Q: What chemical problem does this site on the GreA/GreB family elongation factor from Paraburkholderia pose for a nanobody?

A: It mixes greasy side chains with charged groups and exposed backbone across strands, loops and helices. A binder has to cover the nonpolar patches without stranding polar groups away from water. All structures and binding effects here are calculated, and only experiments could confirm them.

Q: The target sequence is: MKKKKICYLTELEVARLTKFAAEPALAHQRQPLLDELLEHAAIVDAHEIARNVVTIGSQVVLLDEQTGESMTWTVVYPPQADVAHGRLNVFSPAGHALLGAKRGEHIHFTTPGGVQKAMKVDKILYQPEAANDTAS

The starting nanobody is: EVQLVESGGGLVQPGGSLRLSCAASGFTFSEYSLAWFRQAPGKEREFVAESINPSFINYGASVVGRFTMSRDDSKNTVYLQMNSLRAEDTAVYYCAAFPWQDFPTGMQYWGQGTLVTVSS

Structure prediction before any mutation:
Amino acid sequence: MKKKKICYLTELEVARLTKFAAEPALAHQRQPLLDELLEHAAIVDAHEIARNVVTIGSQVVLLDEQTGESMTWTVVYPPQADVAHGRLNVFSPAGHALLGAKRGEHIHFTTPGGVQKAMKVDKILYQPEAANDTAS
Amino acid sequence: EVQLVESGGGLVQPGGSLRLSCAASGFTFSEYSLAWFRQAPGKEREFVAESINPSFINYGASVVGRFTMSRDDSKNTVYLQMNSLRAEDTAVYYCAAFPWQDFPTGMQYWGQGTLVTVSS
Repeated sequence: MKKKKICYLTELEVARLTKFAAEPALAHQRQPLLDELLEHAAIVDAHEIARNVVTIGSQVVLLDEQTGESMTWTVVYPPQADVAHGRLNVFSPAGHALLGAKRGEHIHFTTPGGVQKAMKVDKILYQPEAANDTAS
Repeated sequence: EVQLVESGGGLVQPGGSLRLSCAASGFTFSEYSLAWFRQAPGKEREFVAESINPSFINYGASVVGRFTMSRDDSKNTVYLQMNSLRAEDTAVYYCAAFPWQDFPTGMQYWGQGTLVTVSS
């Protein structure tokens, strides 16, 4: 039996993810992804979640340590998705792997073209929960 | 109707250069990851390059440093600049488009391919 990482989620995120996963046209695709996140989830209040955890609305830098290449994404709910402007749908392979991860952790996902990537969560440039504590 | 049409393949000497083009119609690039793959006779299809988003392009290990992918969104066209070509680069090169919307969703689109031959 392989040990799975703990996924830290806020109560608000769980409520909203549940709503989007229940959309009838997409539920058969999204519900299994939500179930996987919740299987090993630690659910906390938004003001108690650590600053180093990727949440919905977080802007993060992913680093491929083998190539030195990086990419920047903001994780968003489906209606705000816009790949051209770096807003990554949380139900996409990369978004699903990224949500709840900590800075310094490695995530694994398959690109749209079928390429397996292992990337480090190198930086969290913005986290809404932390900004609410310190900025407008 | 969605179409991807590759062009620019041909015969080239080792160490030479070649530029492939892929013209797309029937969709808008901003909703898709765009990629190049290749397949040599008797071998499995091999990843060459992918524009995961407009600012990040991922390259296969066998071509990194030699090939450059680019795009012209006003023409719905992607390019593959191939430099320092080797005999092992001989293959049919395919352009492909993959949706980014949900996991795993949407239609994939593939071109018919263009042959690149590097004579040794």

Numbering sequentially along each chain, rather than by an antibody scheme, how do they meet?

A: In the binder's CDR3, Trp100 sits against target Trp73, Val83, Leu88 and Pro112, while Asp102 forms a salt bridge with target Arg30. In CDR2, Phe56 lies along target residues 69 to 71, and Glu50 hydrogen-bonds to target Thr111 and the Gly113 backbone.

Q: What does Phe98Trp + Pro99Glu do in CDR3?

A: The mutant is predicted to be neutral. Trp98 keeps phenylalanine's contact with target Pro112 but loses Gly113, which binder Phe47 picks up. Position 99, which only grazed Pro112, now has no lasting contact. The starting design remains the current lead.

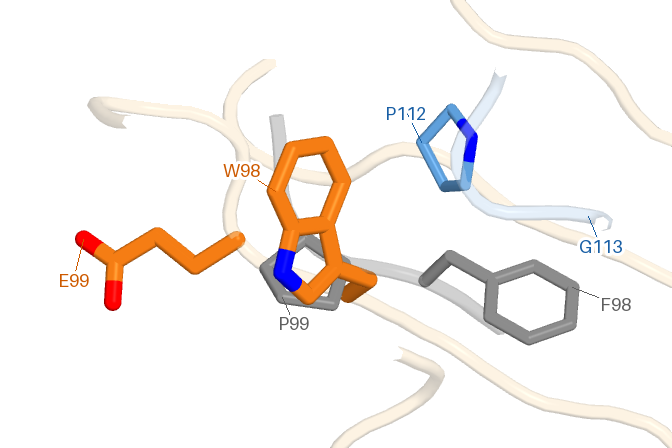
Phe98Trp + Pro99Glu beside target Pro112 and Gly113, with old side chains gray, new ones orange and target residues blue. The close-ups each come from a single predicted structure, whose polar contacts are dashed; the description keeps to bonds found in a majority of the models.

Q: And Pro54Leu, in CDR2?

A: Computed binding holds about level, so the edit is dropped. Neither side chain settles against the target, so the added hydrophobic surface probably has nothing to cover. Elsewhere, binder Phe103 leaves target Pro93.

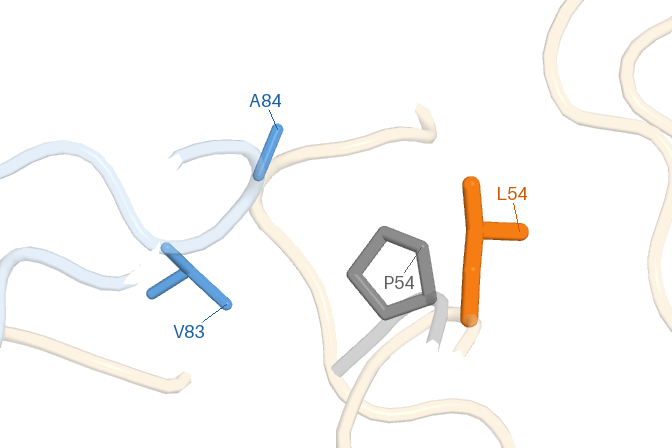
Pro54Leu with target Val83 and Ala84.

Q: What about Pro54Val + Phe103Tyr?

A: This pair is also predicted to be neutral, and is not kept. Val54 stays clear of the target. In CDR3, Tyr103 retains the contact with target Pro93 and adds Ser92, while binder Trp100 reaches Ala94. More contacts need not mean a better design.

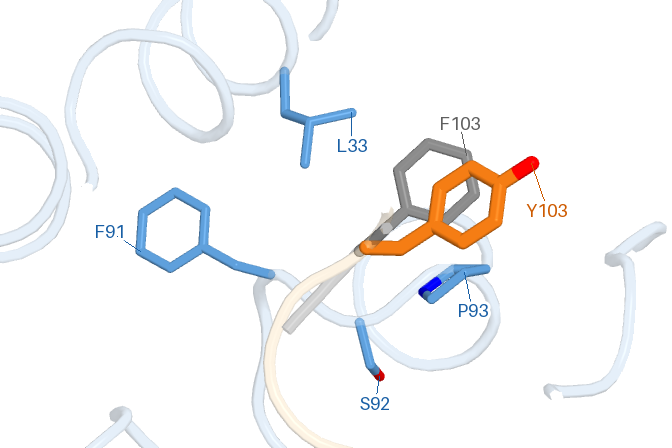
Phe103Tyr with target Phe91, Ser92 and Pro93.

Q: How does Asn53Thr fare in CDR2?

A: Computed binding goes up, making this the current lead. Asparagine only brushed target Trp73 and Val83, whereas threonine rests against Trp73. Its methyl group plausibly suits the indole ring better than a polar amide does.

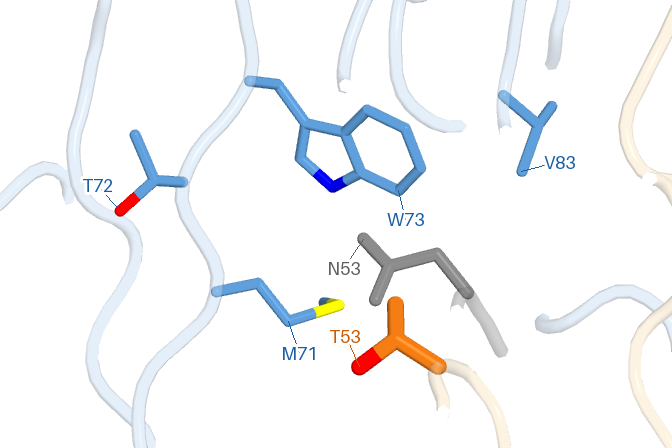
Asn53Thr with target Met71, Trp73 and Val83.

Q: What follows from Glu50Asp?

A: The edit is predicted to be deleterious and is discarded. Aspartate still hydrogen-bonds to target Thr111 but loses the Gly113 backbone, probably because it is a methylene shorter. Nearby packing also rearranges, with binder Thr53 trading target Trp73 for Val83.

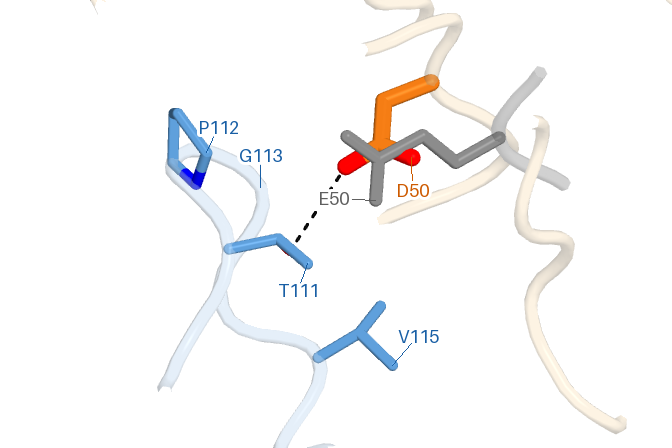
Glu50Asp with target Thr111 and Gly113.

Q: And Ser33Leu + Phe56Gln?

A: Computed binding goes down sharply, and the current lead stands. Binder Ser33, in CDR1, lay against target Pro112, and Phe56 covered Glu69, Ser70, Met71 and Met119. The mutant cannot be placed reliably, so its contacts are unknown. Crowding by leucine or loss of the ring could be responsible.

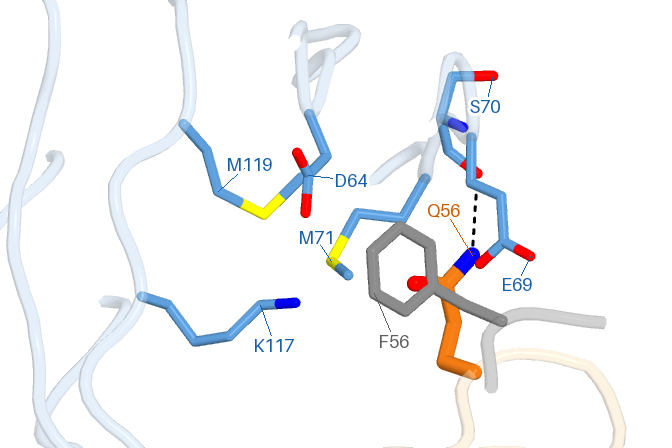
Phe56Gln with target Glu69, Ser70, Met71 and Met119.

Q: What does Asn58Tyr do in CDR2?

A: It is predicted to be deleterious, so asparagine stays. Tyrosine presses on target Val115 and Lys117, which asparagine only skimmed in the current lead. However, binder Phe56 loses target Met119 and Trp100 loses Trp73, suggesting that the bulky ring is accommodated at the expense of other packing.

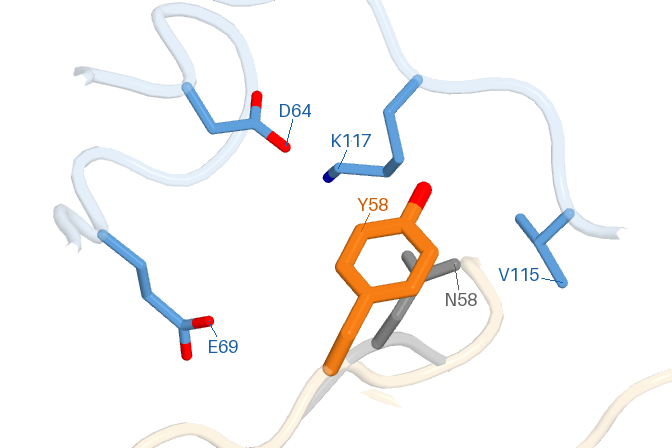
Asn58Tyr with target Val115 and Lys117.

Q: How about Glu31Ser + Phe98Ile?

A: Computed binding is essentially unchanged, and neither edit is adopted. Position 31, in CDR1, has no persistent contact either way. Ile98 holds target Pro112 and cedes Gly113 to binder Phe47. Binder Ile52 gains Pro112 while Phe56 loses several neighbors, so the shifts may cancel.

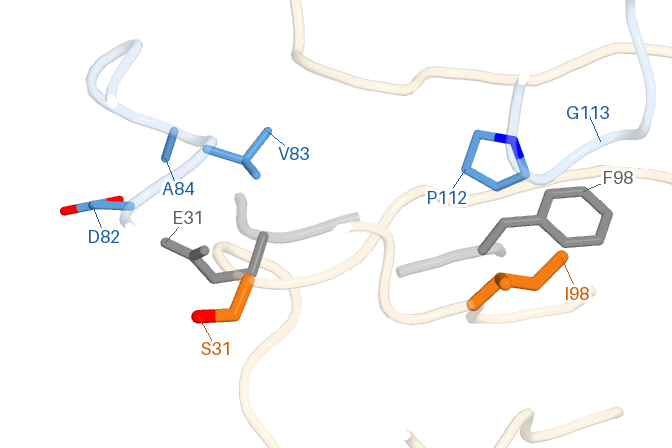
Glu31Ser + Phe98Ile with target Val83, Ala84, Pro112 and Gly113.

Q: What comes of Ser30Gly + Phe103Asn?

A: The pair is predicted to be beneficial and becomes the current lead. Serine only grazed target Val83 and Ala84, but Gly30 makes a backbone-to-backbone hydrogen bond with Ala84, perhaps helped by glycine's flexibility. Position 103 gives up target Pro93 and Pro112 and just brushes Leu26. Binder Pro104 also meets Leu26, and Ile52 gains Met71. Neither edit can be credited alone.

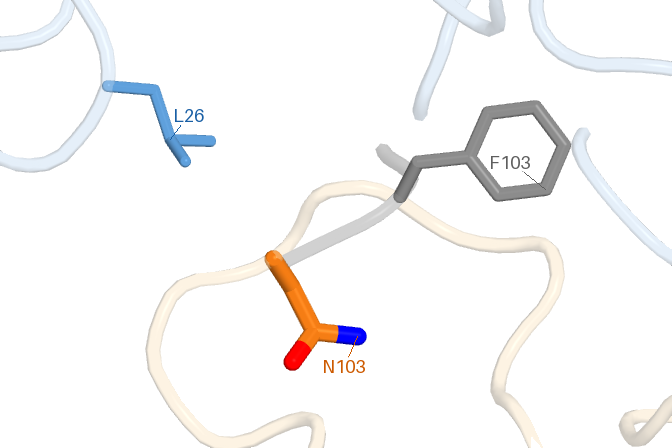
Phe103Asn near target Leu26, with the old binder laid onto the new pose.

Q: And Phe56Ala + Trp100Leu?

A: Computed binding goes down, so both rings stay. Phe56 spanned target Asp64, residues 69 to 71, Lys117 and Met119, whereas alanine touches only Met71 and Trp73. Leu100 keeps Val83, Leu88 and Pro112 but loses Trp73. Binder Glu31 also loses the hydrogen bonds it makes in the current lead to the target's Val83 and Ala84 backbone. Reduced coverage is a likely cause, though the edits cannot be separated.

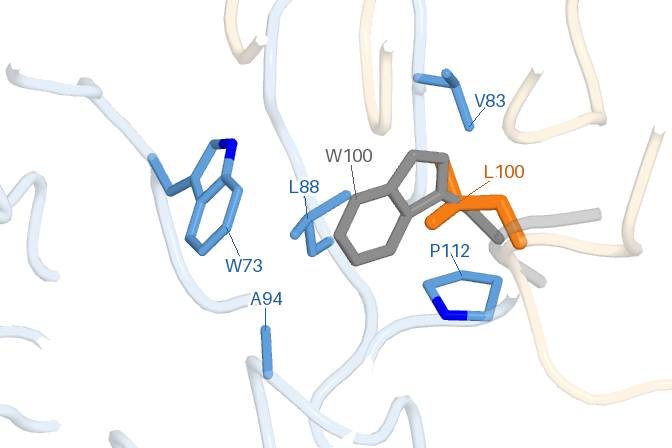
Trp100Leu with target Trp73, Val83, Leu88 and Pro112.

Q: What is the effect of Ile52Leu, in CDR2?

A: Up goes computed binding, and this becomes the current lead. Both isomers lie against target Met71 and Thr111, so the contacts do not explain the gain. Moving the branch point outward may simply give a better fit.

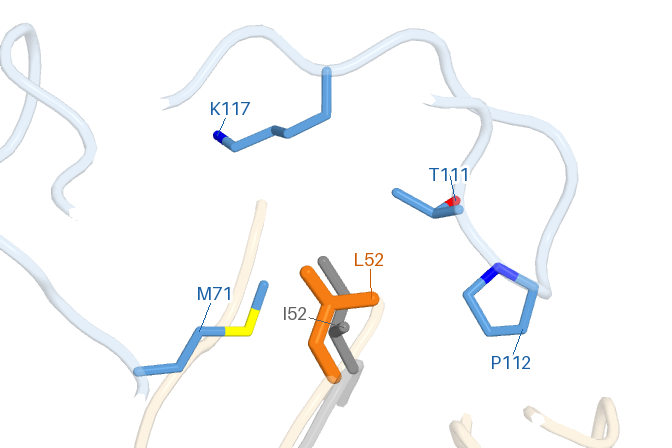
Ile52Leu with target Met71 and Thr111.

Q: And Asn58Asp?

A: That edit is predicted to be deleterious and is left behind. Asparagine's hydrogen bond to target Lys117 becomes a salt bridge, but binder Glu31 loses its hold on target Val83 and Ala84. An exposed salt bridge may not repay the cost of stripping water from the charges.

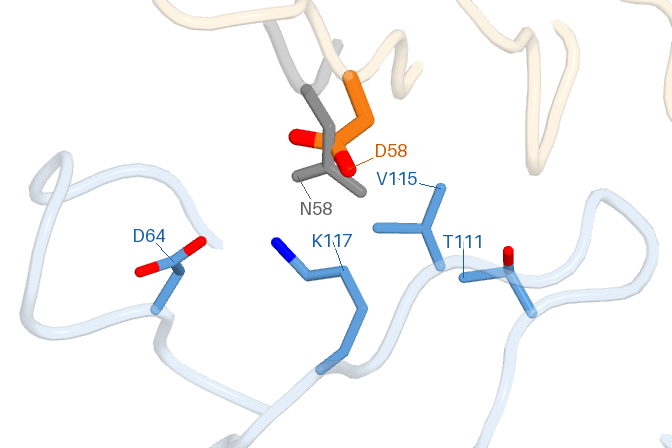
Asn58Asp with target Val115 and Lys117.

Q: What about Asn58Leu + Asn103Tyr?

A: Computed binding goes up, and both edits enter the current lead. Leu58 gives up the hydrogen bond but lies against target Val115 and Lys117, whose long hydrocarbon stem can partner a nonpolar residue. Tyr58 touched the same residues, so leucine's smaller size may matter. Tyr103 turns asparagine's glancing contact with target Leu26 into real packing. Either edit, or both, could supply the gain.

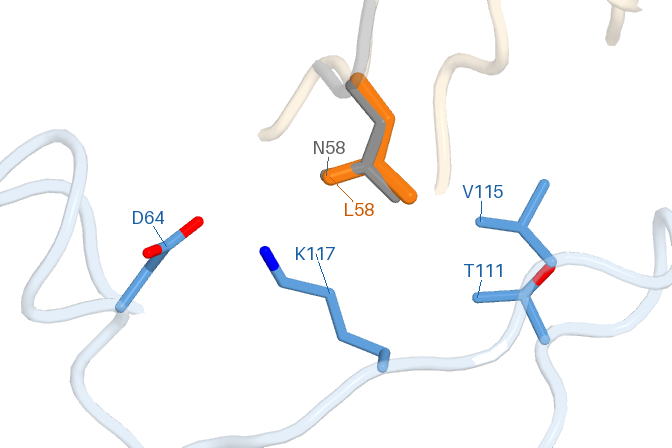
Asn58Leu with target Val115 and Lys117.

Q: How does Phe98Asp fare?

A: It is predicted to be strongly deleterious, so phenylalanine stays. Aspartate still touches target Pro112 but loses Gly113, the binder shifts, and its Glu31 comes away from target Val83 and Ala84. Mutants carrying tryptophan or isoleucine here also lost that Gly113 contact without harm, which points to the charge against a nonpolar surface as the likely problem.

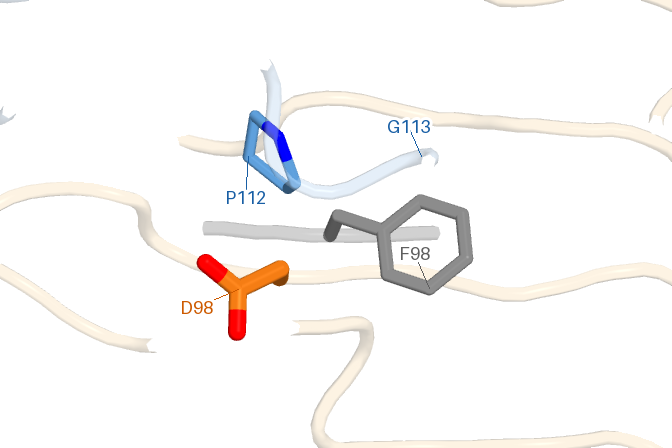
Phe98Asp with target Pro112 and Gly113.

Q: And Gly30Leu + Trp100Lys?

A: Computed binding goes down steeply, and the current lead is retained. Gly30 by now only skimmed target Val83 and Ala84, and leucine finds no stable partner. Lys100 abandons target Trp73, Val83 and Leu88 and hardly reaches Pro112, while the binder changes position. Lysine probably suits this greasy patch poorly, though Leu30 may contribute.

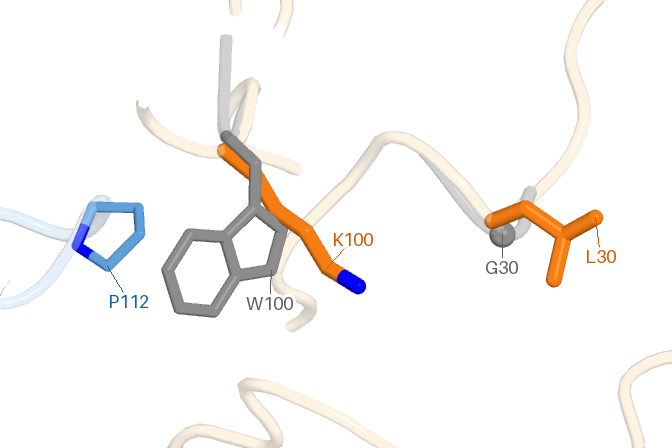
Gly30Leu + Trp100Lys near target Pro112, with the old binder laid onto the new pose.

Q: Which design comes out best overall?

A: The one carrying Ser30Gly + Ile52Leu + Asn53Thr + Asn58Leu + Phe103Tyr. Its computed binding is far better than the start's, and its interface is predicted with confidence.

Its sequence is: EVQLVESGGGLVQPGGSLRLSCAASGFTFGEYSLAWFRQAPGKEREFVAESLTPSFILYGASVVGRFTMSRDDSKNTVYLQMNSLRAEDTAVYYCAAFPWQDYPTGMQYWGQGTLVTVSS

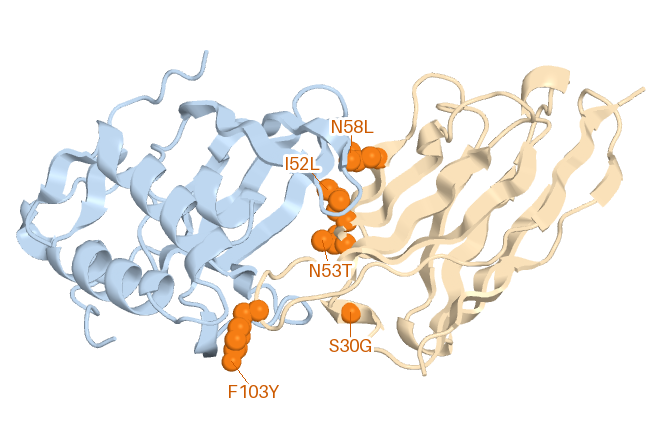
The final complex, with the target pale blue, the binder pale orange and side chains that differ from the start as orange spheres.

Q: What does this target want from a binder?

A: The predictions favor nonpolar coverage of its strands and the Pro112 loop: binder Leu52 on Met71 and Thr111, Thr53 on Trp73, and a hydrophobic residue at 98 on Pro112. They also favor keeping Phe56 over the Met71 region and Trp100 against Trp73, Val83, Leu88 and Pro112, although those rings were changed only in paired edits. Gly30, Leu58 and Tyr103 likewise have support only from pairs.

Among polar groups, the models prefer Glu50, long enough to reach the target's Gly113 backbone. The best design also has Glu31 bonding to the target's Val83 and Ala84 backbone, despite the like charge of nearby Asp82, and the never-varied Asp102 paired with target Arg30.

The predictions argue against shortening Glu50, putting aspartate or tyrosine at 58, and placing a charge at 98 or probably 100. They give no reason to expect that a new contact helps when established ones are lost along the way.